The target was shikimate kinase from the Terrabacteria group.

Target sequence: MSVLNSTILSKAIILVTGMSGTGKSSVLAELARRGHQTIDTDYDGWSELLEDLGQVWREDRIDALINEHNLGALFISGTVSNQWKFYPRFNAIVLLSAPLEVILERVATRKTNDYGKTTEQREEIINYFKTVEPLLRSGATFEIDTRKPIEQVATELELIITHPGIETI

Starting binder sequence: MNLDTAEEIAAAIRELREEFSELGLEPPDDFFDAAEELLEEEGGDPDTLAMVRRALVFAIEALEYLRRRQQ

The two are predicted to dock like this:
Amino acid sequence: MSVLNSTILSKAIILVTGMSGTGKSSVLAELARRGHQTIDTDYDGWSELLEDLGQVWREDRIDALINEHNLGALFISGTVSNQWKFYPRFNAIVLLSAPLEVILERVATRKTNDYGKTTEQREEIINYFKTVEPLLRSGATFEIDTRKPIEQVATELELIITHPGIETI
Amino acid sequence: MNLDTAEEIAAAIRELREEFSELGLEPPDDFFDAAEELLEEEGGDPDTLAMVRRALVFAIEALEYLRRRQQ
């Protein structure tokens, strides 16, 4: 079947959001290994830390990224205070979640990132989990519990882009 | 909105709680209860105030989006 008859190119822009320790970077790496376009906004200058606002996306860069994407799926990961401004531009908002005790165990045992290993940092993680995650959940269109293999989480994300209710705005 | 002091932050929490409740959004109490508890227990600590402030900014942005979605 030729997609040319529709004249509408299929595209999807998916936000993968969630608290530290839920697996956002690992899931994006697996999606990239499968050949999907991925942008992890924790890196490469997509975000900046503002004293009064915390982590924010550089809005002009995110706007350009979205405007230039024309075909296929784009998976963007991040958790920043201004992400809500872009929610109307995304086809799905996917929350990655895990129970707090699982998040704390992952942070304590991971070897690639030292954040969360002191008592003070651990309390910071707990406090953001209690405050920010409920807000993320209220805005999410899908939620994936990451207590399963990363490959399965990535497959679930791929299934979301085929969901009949996804629409472009 | 001024969020420089613990008193200003506490007032903002109360105002936001009312706005979220008027929209019927879940879960409004979990966020607000956690923020109030942090402020009561450690509101004299500048790092705690900064963290609560950042969470409030996140909540304000979320409220603006969620309100528009209901229109």

Every structure and binding outcome described here was computed, and none was measured.

Trial 1 put leucine in place of Phe31 in binder helix 2, and predicted affinity decreased sharply from that of the starting design, which remained the baseline. Phe31 had rested against target Thr131 and Leu135, whereas the leucine variant could not be placed reliably. Hydrophobicity alone was apparently not enough here.

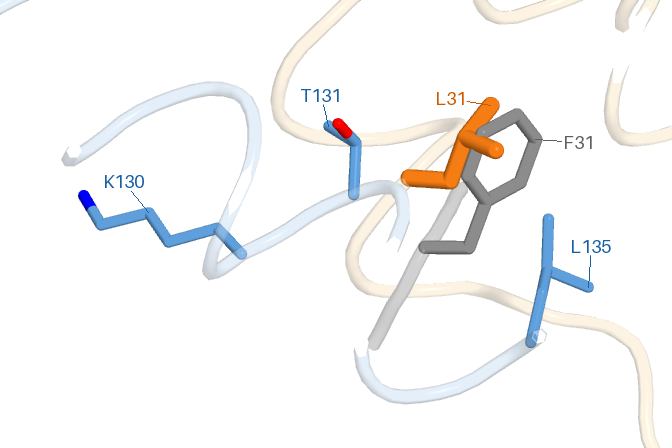
Leucine (orange) in place of binder Phe31 (gray), with target Lys130, Thr131 and Leu135 (blue). Each close-up shows one of several predicted models, with close polar atoms joined by dashes; some don't hold up in repeat predictions, and the text doesn't count them.

In trial 2, tryptophan in place of Phe31 was predicted to be tolerated, without gain. The larger ring kept target Thr131, left Leu135, and reached Lys130 and Asn127, hydrogen-bonding to the latter. Binder Ala34 and Leu38 lost their own contacts with Lys130 and Asn127, which may have cancelled any benefit. Phe31 was retained.

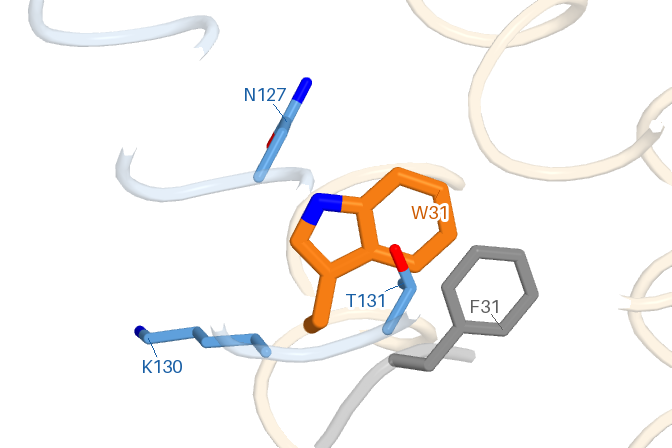
Tryptophan in place of binder Phe31, with the old binder overlaid on the new pose beside target Asn127, Lys130 and Thr131.

Trial 3, threonine in place of Asp47 in binder helix 3, left computed binding about level and was not kept. Asp47 had lain near the similarly charged target Glu120, while threonine made no lasting contact. That repulsion therefore seemed to cost little.

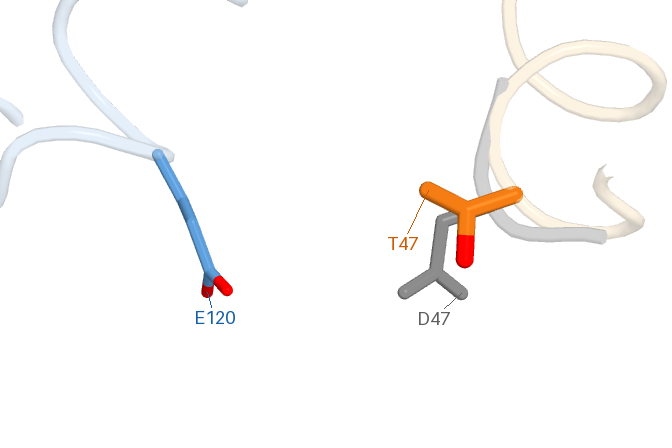
Threonine in place of binder Asp47, with target Glu120.

With serine in place of Phe58 in helix 3, the binder of trial 4 was predicted to bind worse and was set aside. Phe58 had nestled among target Thr79, Val80, Ser81, Trp84, Val132, Leu135 and Leu136. The variant gave no dependable complex, plausibly because a small polar side chain left this largely nonpolar pocket unfilled.

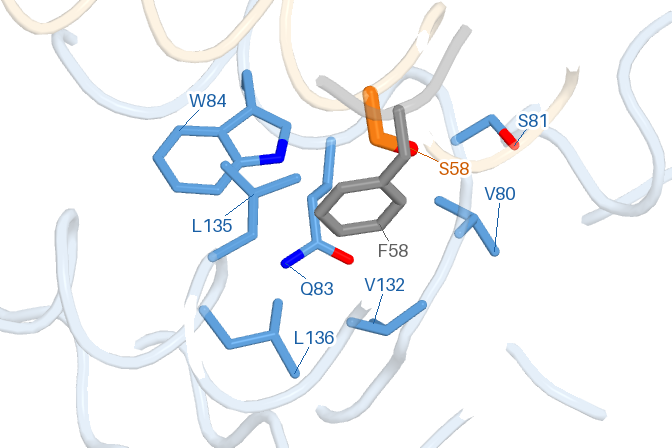
Serine in place of binder Phe58, with target Val80, Trp84, Val132 and Leu135.

Trial 5 tested tyrosine in place of Phe31, and predicted affinity hardly moved, so the baseline stood. The ring traded target Thr131 and Leu135 for Asn127. Elsewhere, binder Leu66 met target Ser138, and binder Tyr65 left target Pro88. Taken with leucine and tryptophan, this suggested that position 31 needed an aromatic ring more than particular partners.

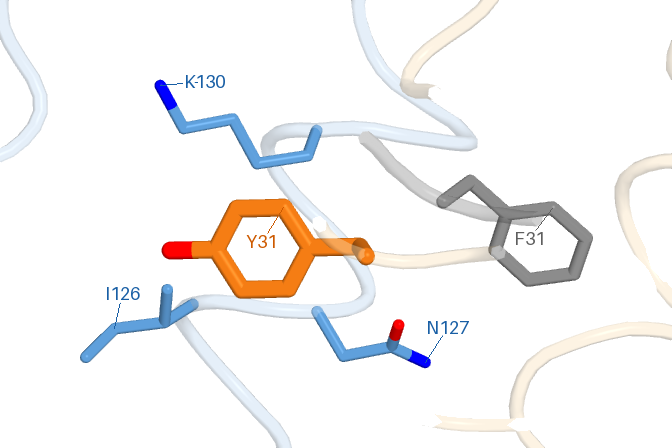
Tyrosine in place of binder Phe31, with the old binder overlaid on the new pose beside target Ile126, Asn127 and Lys130.

Glutamine in place of Glu61 in binder helix 3 was predicted to be neutral in trial 6 and was not adopted. Glutamate had leaned on target Trp84, and glutamine touched Ser81 instead, so the negative charge appeared dispensable.

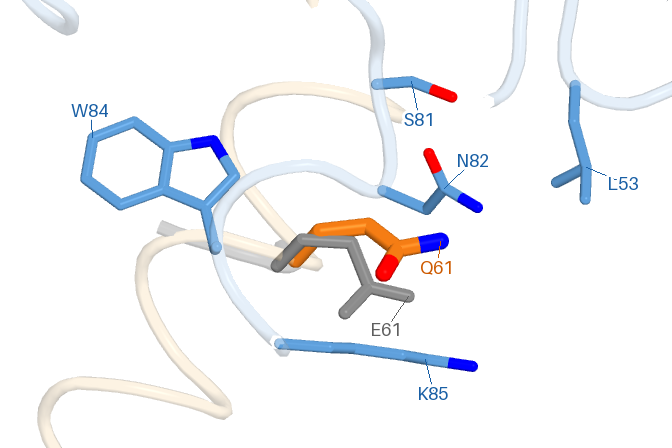
Glutamine in place of binder Glu61, with target Ser81, Asn82 and Trp84.

In trial 7, tyrosine in place of Phe58 sent computed binding down, and phenylalanine stayed. No trustworthy pose emerged, but the target pocket around Val80, Trp84 and Val132 may have lacked room or a hydrogen-bonding partner for the added hydroxyl.

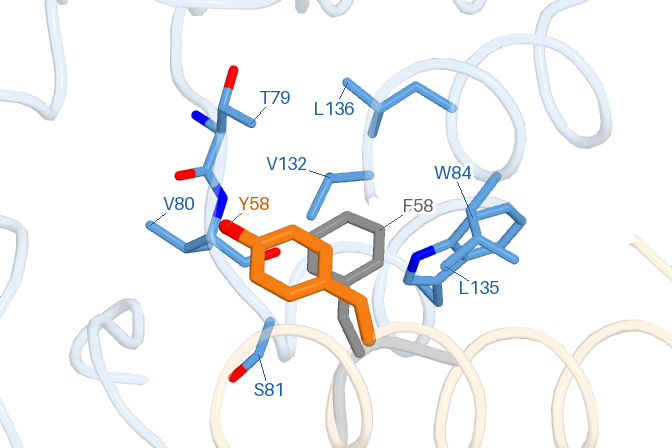
Tyrosine in place of binder Phe58, with target Val80, Trp84, Val132 and Leu136.

Trial 8 introduced threonine in place of Tyr65 in helix 3, and the binder was predicted to bind more weakly. Tyr65 had lain against the rings of target Trp84, Tyr87 and Pro88. A short, branched side chain probably could not cover them, although the variant's placement was uncertain. The edit was dropped.

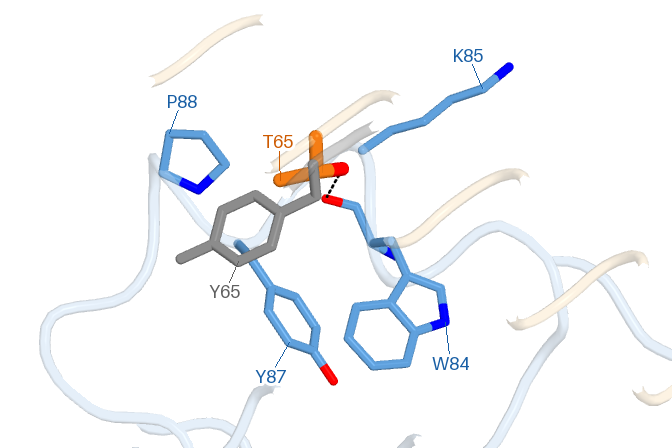
Threonine in place of binder Tyr65, with target Trp84, Tyr87 and Pro88.

Trial 9 combined isoleucine in place of Asp30 (helix 2) with glycine in place of Arg54 (helix 3). Predicted affinity decreased greatly, and neither edit was kept. Asp30 had touched target Pro134 and Arg54 target Gly54, but no reliable contacts could be assigned to their replacements. Glycine can both remove packing and destabilize a helix, yet either edit could have been responsible.

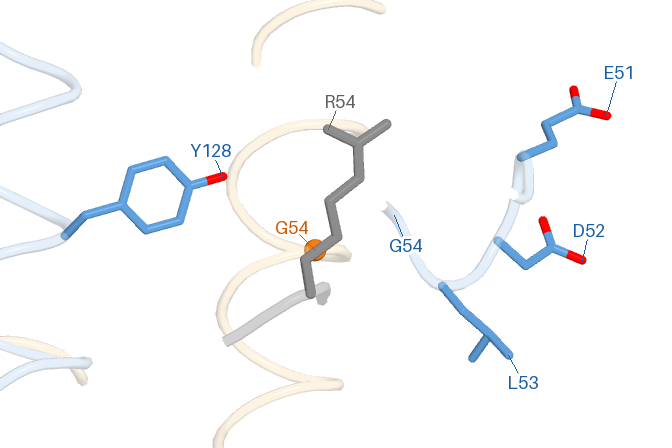
Glycine in place of binder Arg54, with target Asp52, Leu53 and Gly54.

Lysine in place of Arg69 in helix 3 made no real difference to computed binding in trial 10, and the baseline held. Arginine had only grazed target Ser138, and lysine found no consistent partner, as expected of a peripheral position. Binder Met51 also lost contact with target Glu124.

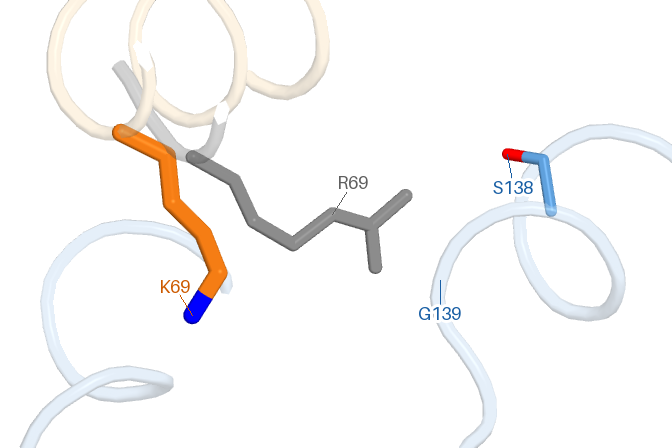
Lysine in place of binder Arg69, with target Ser138 and Gly139.

In trial 11, methionine in place of Glu61 was predicted to be tolerated but no better, and was not carried forward. The flexible, nonpolar chain kept target Trp84 and added Ser81 and Asn82, while binder Asp47 no longer approached target Glu120. Broader contact here evidently added little.

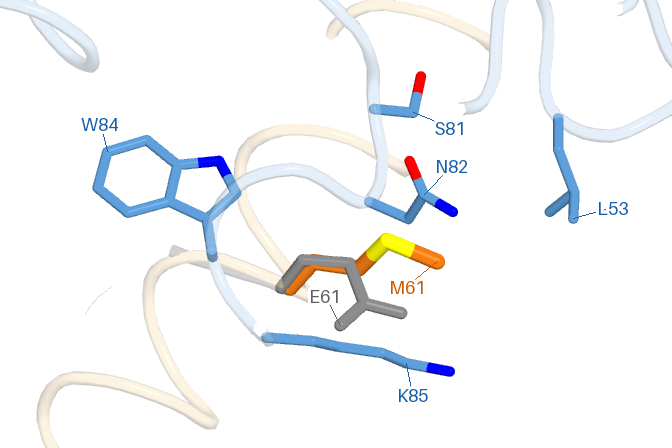
Methionine in place of binder Glu61, with target Ser81, Asn82 and Trp84.

Trial 12 put glutamate in place of Asp30. Predicted affinity increased, and this design became the baseline. Both acids lay against target Pro134, which the longer chain may have reached more comfortably. Binder Asp47 also lost its proximity to target Glu120, but removing that pairing had not helped in trial 3. The contacts did not clearly explain the gain.

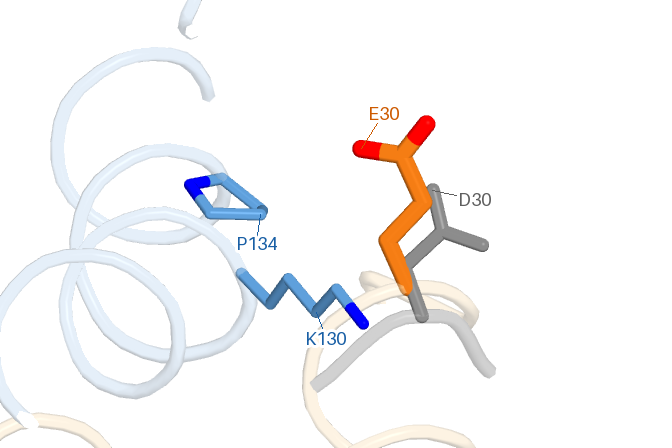
Glutamate in place of binder Asp30, with target Lys130 and Pro134.

Trial 13 paired asparagine in place of Phe31 with tryptophan in place of Tyr65, and computed binding went down steeply. Both edits were discarded. The original rings had covered the target patches around Thr131 and Tyr87, respectively, and the variant had no well-defined pose. Loss of the ring at position 31 fitted the earlier pattern, but its effect could not be separated from that of the bulkier Trp65.

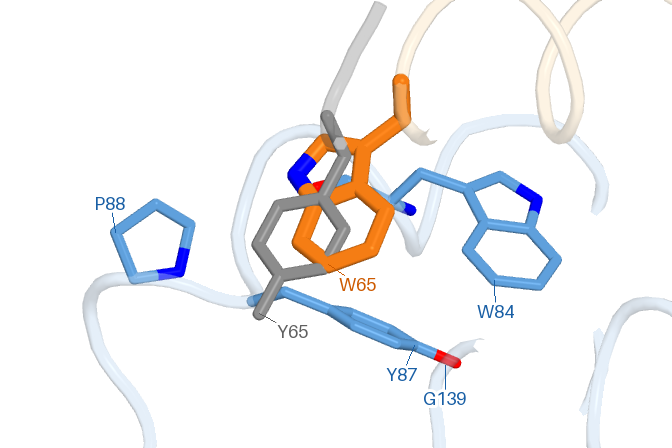
Tryptophan in place of binder Tyr65, with target Trp84, Tyr87 and Pro88.

With histidine in place of Phe58, the binder of trial 14 was predicted to bind about as well as the baseline, which was retained. The smaller ring kept target Val80, Ser81 and Val132 but gave up Thr79, Trp84 and Leu136. Binder Arg54 and Val57 gained target Leu53 and Ser81, respectively, while binder Ala59 lost target Leu135. Given the serine and tyrosine results, the pocket seemed to prefer a ring no larger than that of phenylalanine.

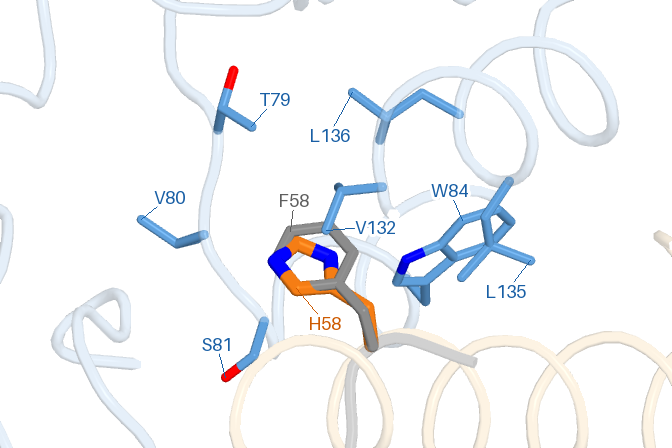
Histidine in place of binder Phe58, with target Val80, Ser81, Trp84 and Val132.

In trial 15, leucine in place of Ala62 in helix 3 was predicted to be highly advantageous and joined Glu30 in the baseline. Alanine had reached only target Trp84, whereas leucine also met Leu135 and Ser138, and binder Phe58 gained a backbone hydrogen bond to Trp84. The larger hydrophobic side chain probably filled a gap between the target helices.

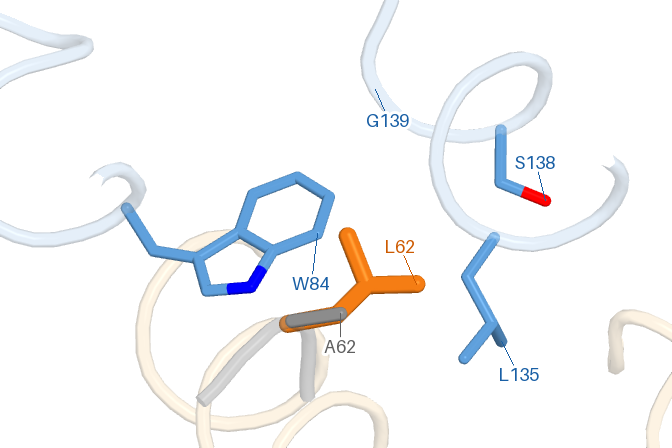
Leucine in place of binder Ala62, with target Trp84, Leu135 and Ser138.

Trial 16 tested glycine in place of Glu61. Computed binding went up, and the edit was carried forward. Glutamate had pressed against target Trp84, which glycine scarcely brushed. Trp84 also lost its contact with binder Leu62 and its hydrogen bond with binder Phe58. These losses did not account for the result. Relief of crowding was possible, since the longer glutamine and methionine had not helped, though both were tested before Leu62 was present.

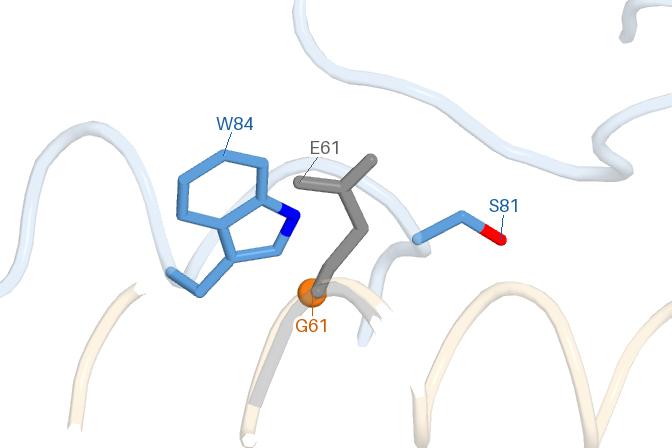
Glycine in place of binder Glu61, with target Ser81 and Trp84.

Trial 17 combined histidine in place of Phe58 with lysine in place of Leu66, both in helix 3. The binder was predicted to bind more tightly and became the baseline. His58 kept target Val80, Ser81 and Val132, lost Thr79, Gln83 and Leu136, and engaged Trp84 through packing and both backbone and side-chain hydrogen bonding. Leu66 had lacked a stable partner, whereas Lys66 lay against target Ser138 and hydrogen-bonded to its backbone and side chain. Binder Leu62 also regained Trp84. The new polar contacts plausibly helped, but neither edit was tested alone in this background.

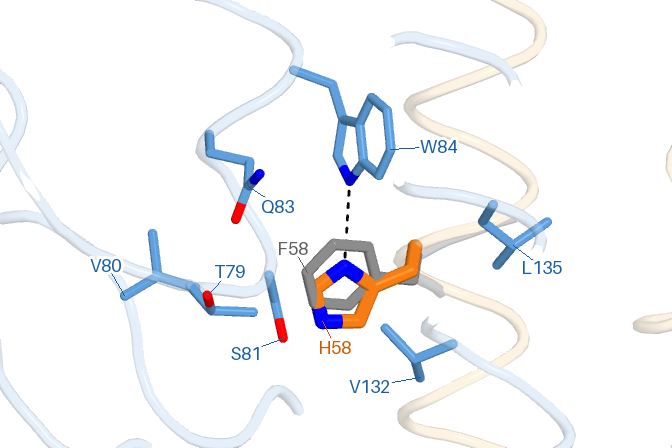
Histidine in place of binder Phe58, with target Val80, Ser81, Gln83, Trp84 and Val132.

The design from trial 17 was the best overall. It carried Glu30, His58, Gly61, Leu62 and Lys66, had a confidently modelled interface, and was predicted to bind far better than the starting design.

Final binder sequence: MNLDTAEEIAAAIRELREEFSELGLEPPDEFFDAAEELLEEEGGDPDTLAMVRRALVHAIGLLEYKRRRQQ

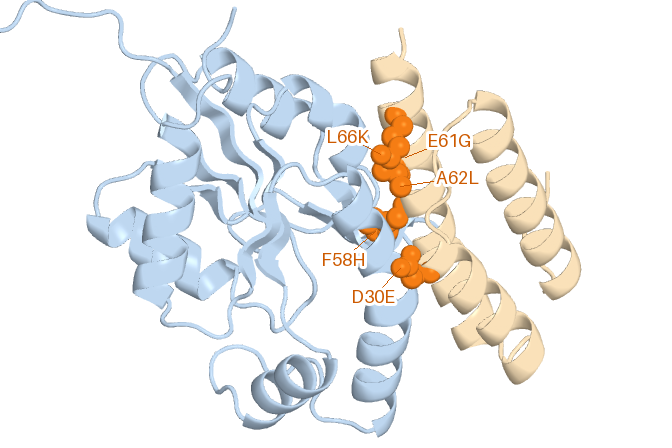
The final complex, with the target in pale blue, the binder in pale orange and side chains that differ from the start as orange spheres.

Overall, the predictions favored a binder whose helix 3 covered the target surface around Trp84 and Leu135. This called for a compact ring (phenylalanine or histidine) at binder position 58, leucine rather than alanine at 62, and tyrosine at 65 against target Tyr87 and Pro88. Glycine was favored at 61 with Leu62 present, as was a hydrogen-bonding lysine at 66 when introduced with His58. On binder helix 2, the predictions favored an aromatic residue at 31 and glutamate over aspartate at 30.

They disfavored leucine at 31, serine or tyrosine at 58 and threonine at 65, along with the pairs Ile30 with Gly54 and Asn31 with Trp65. Removing the charge at 47 or exchanging arginine for lysine at 69 offered no predicted benefit.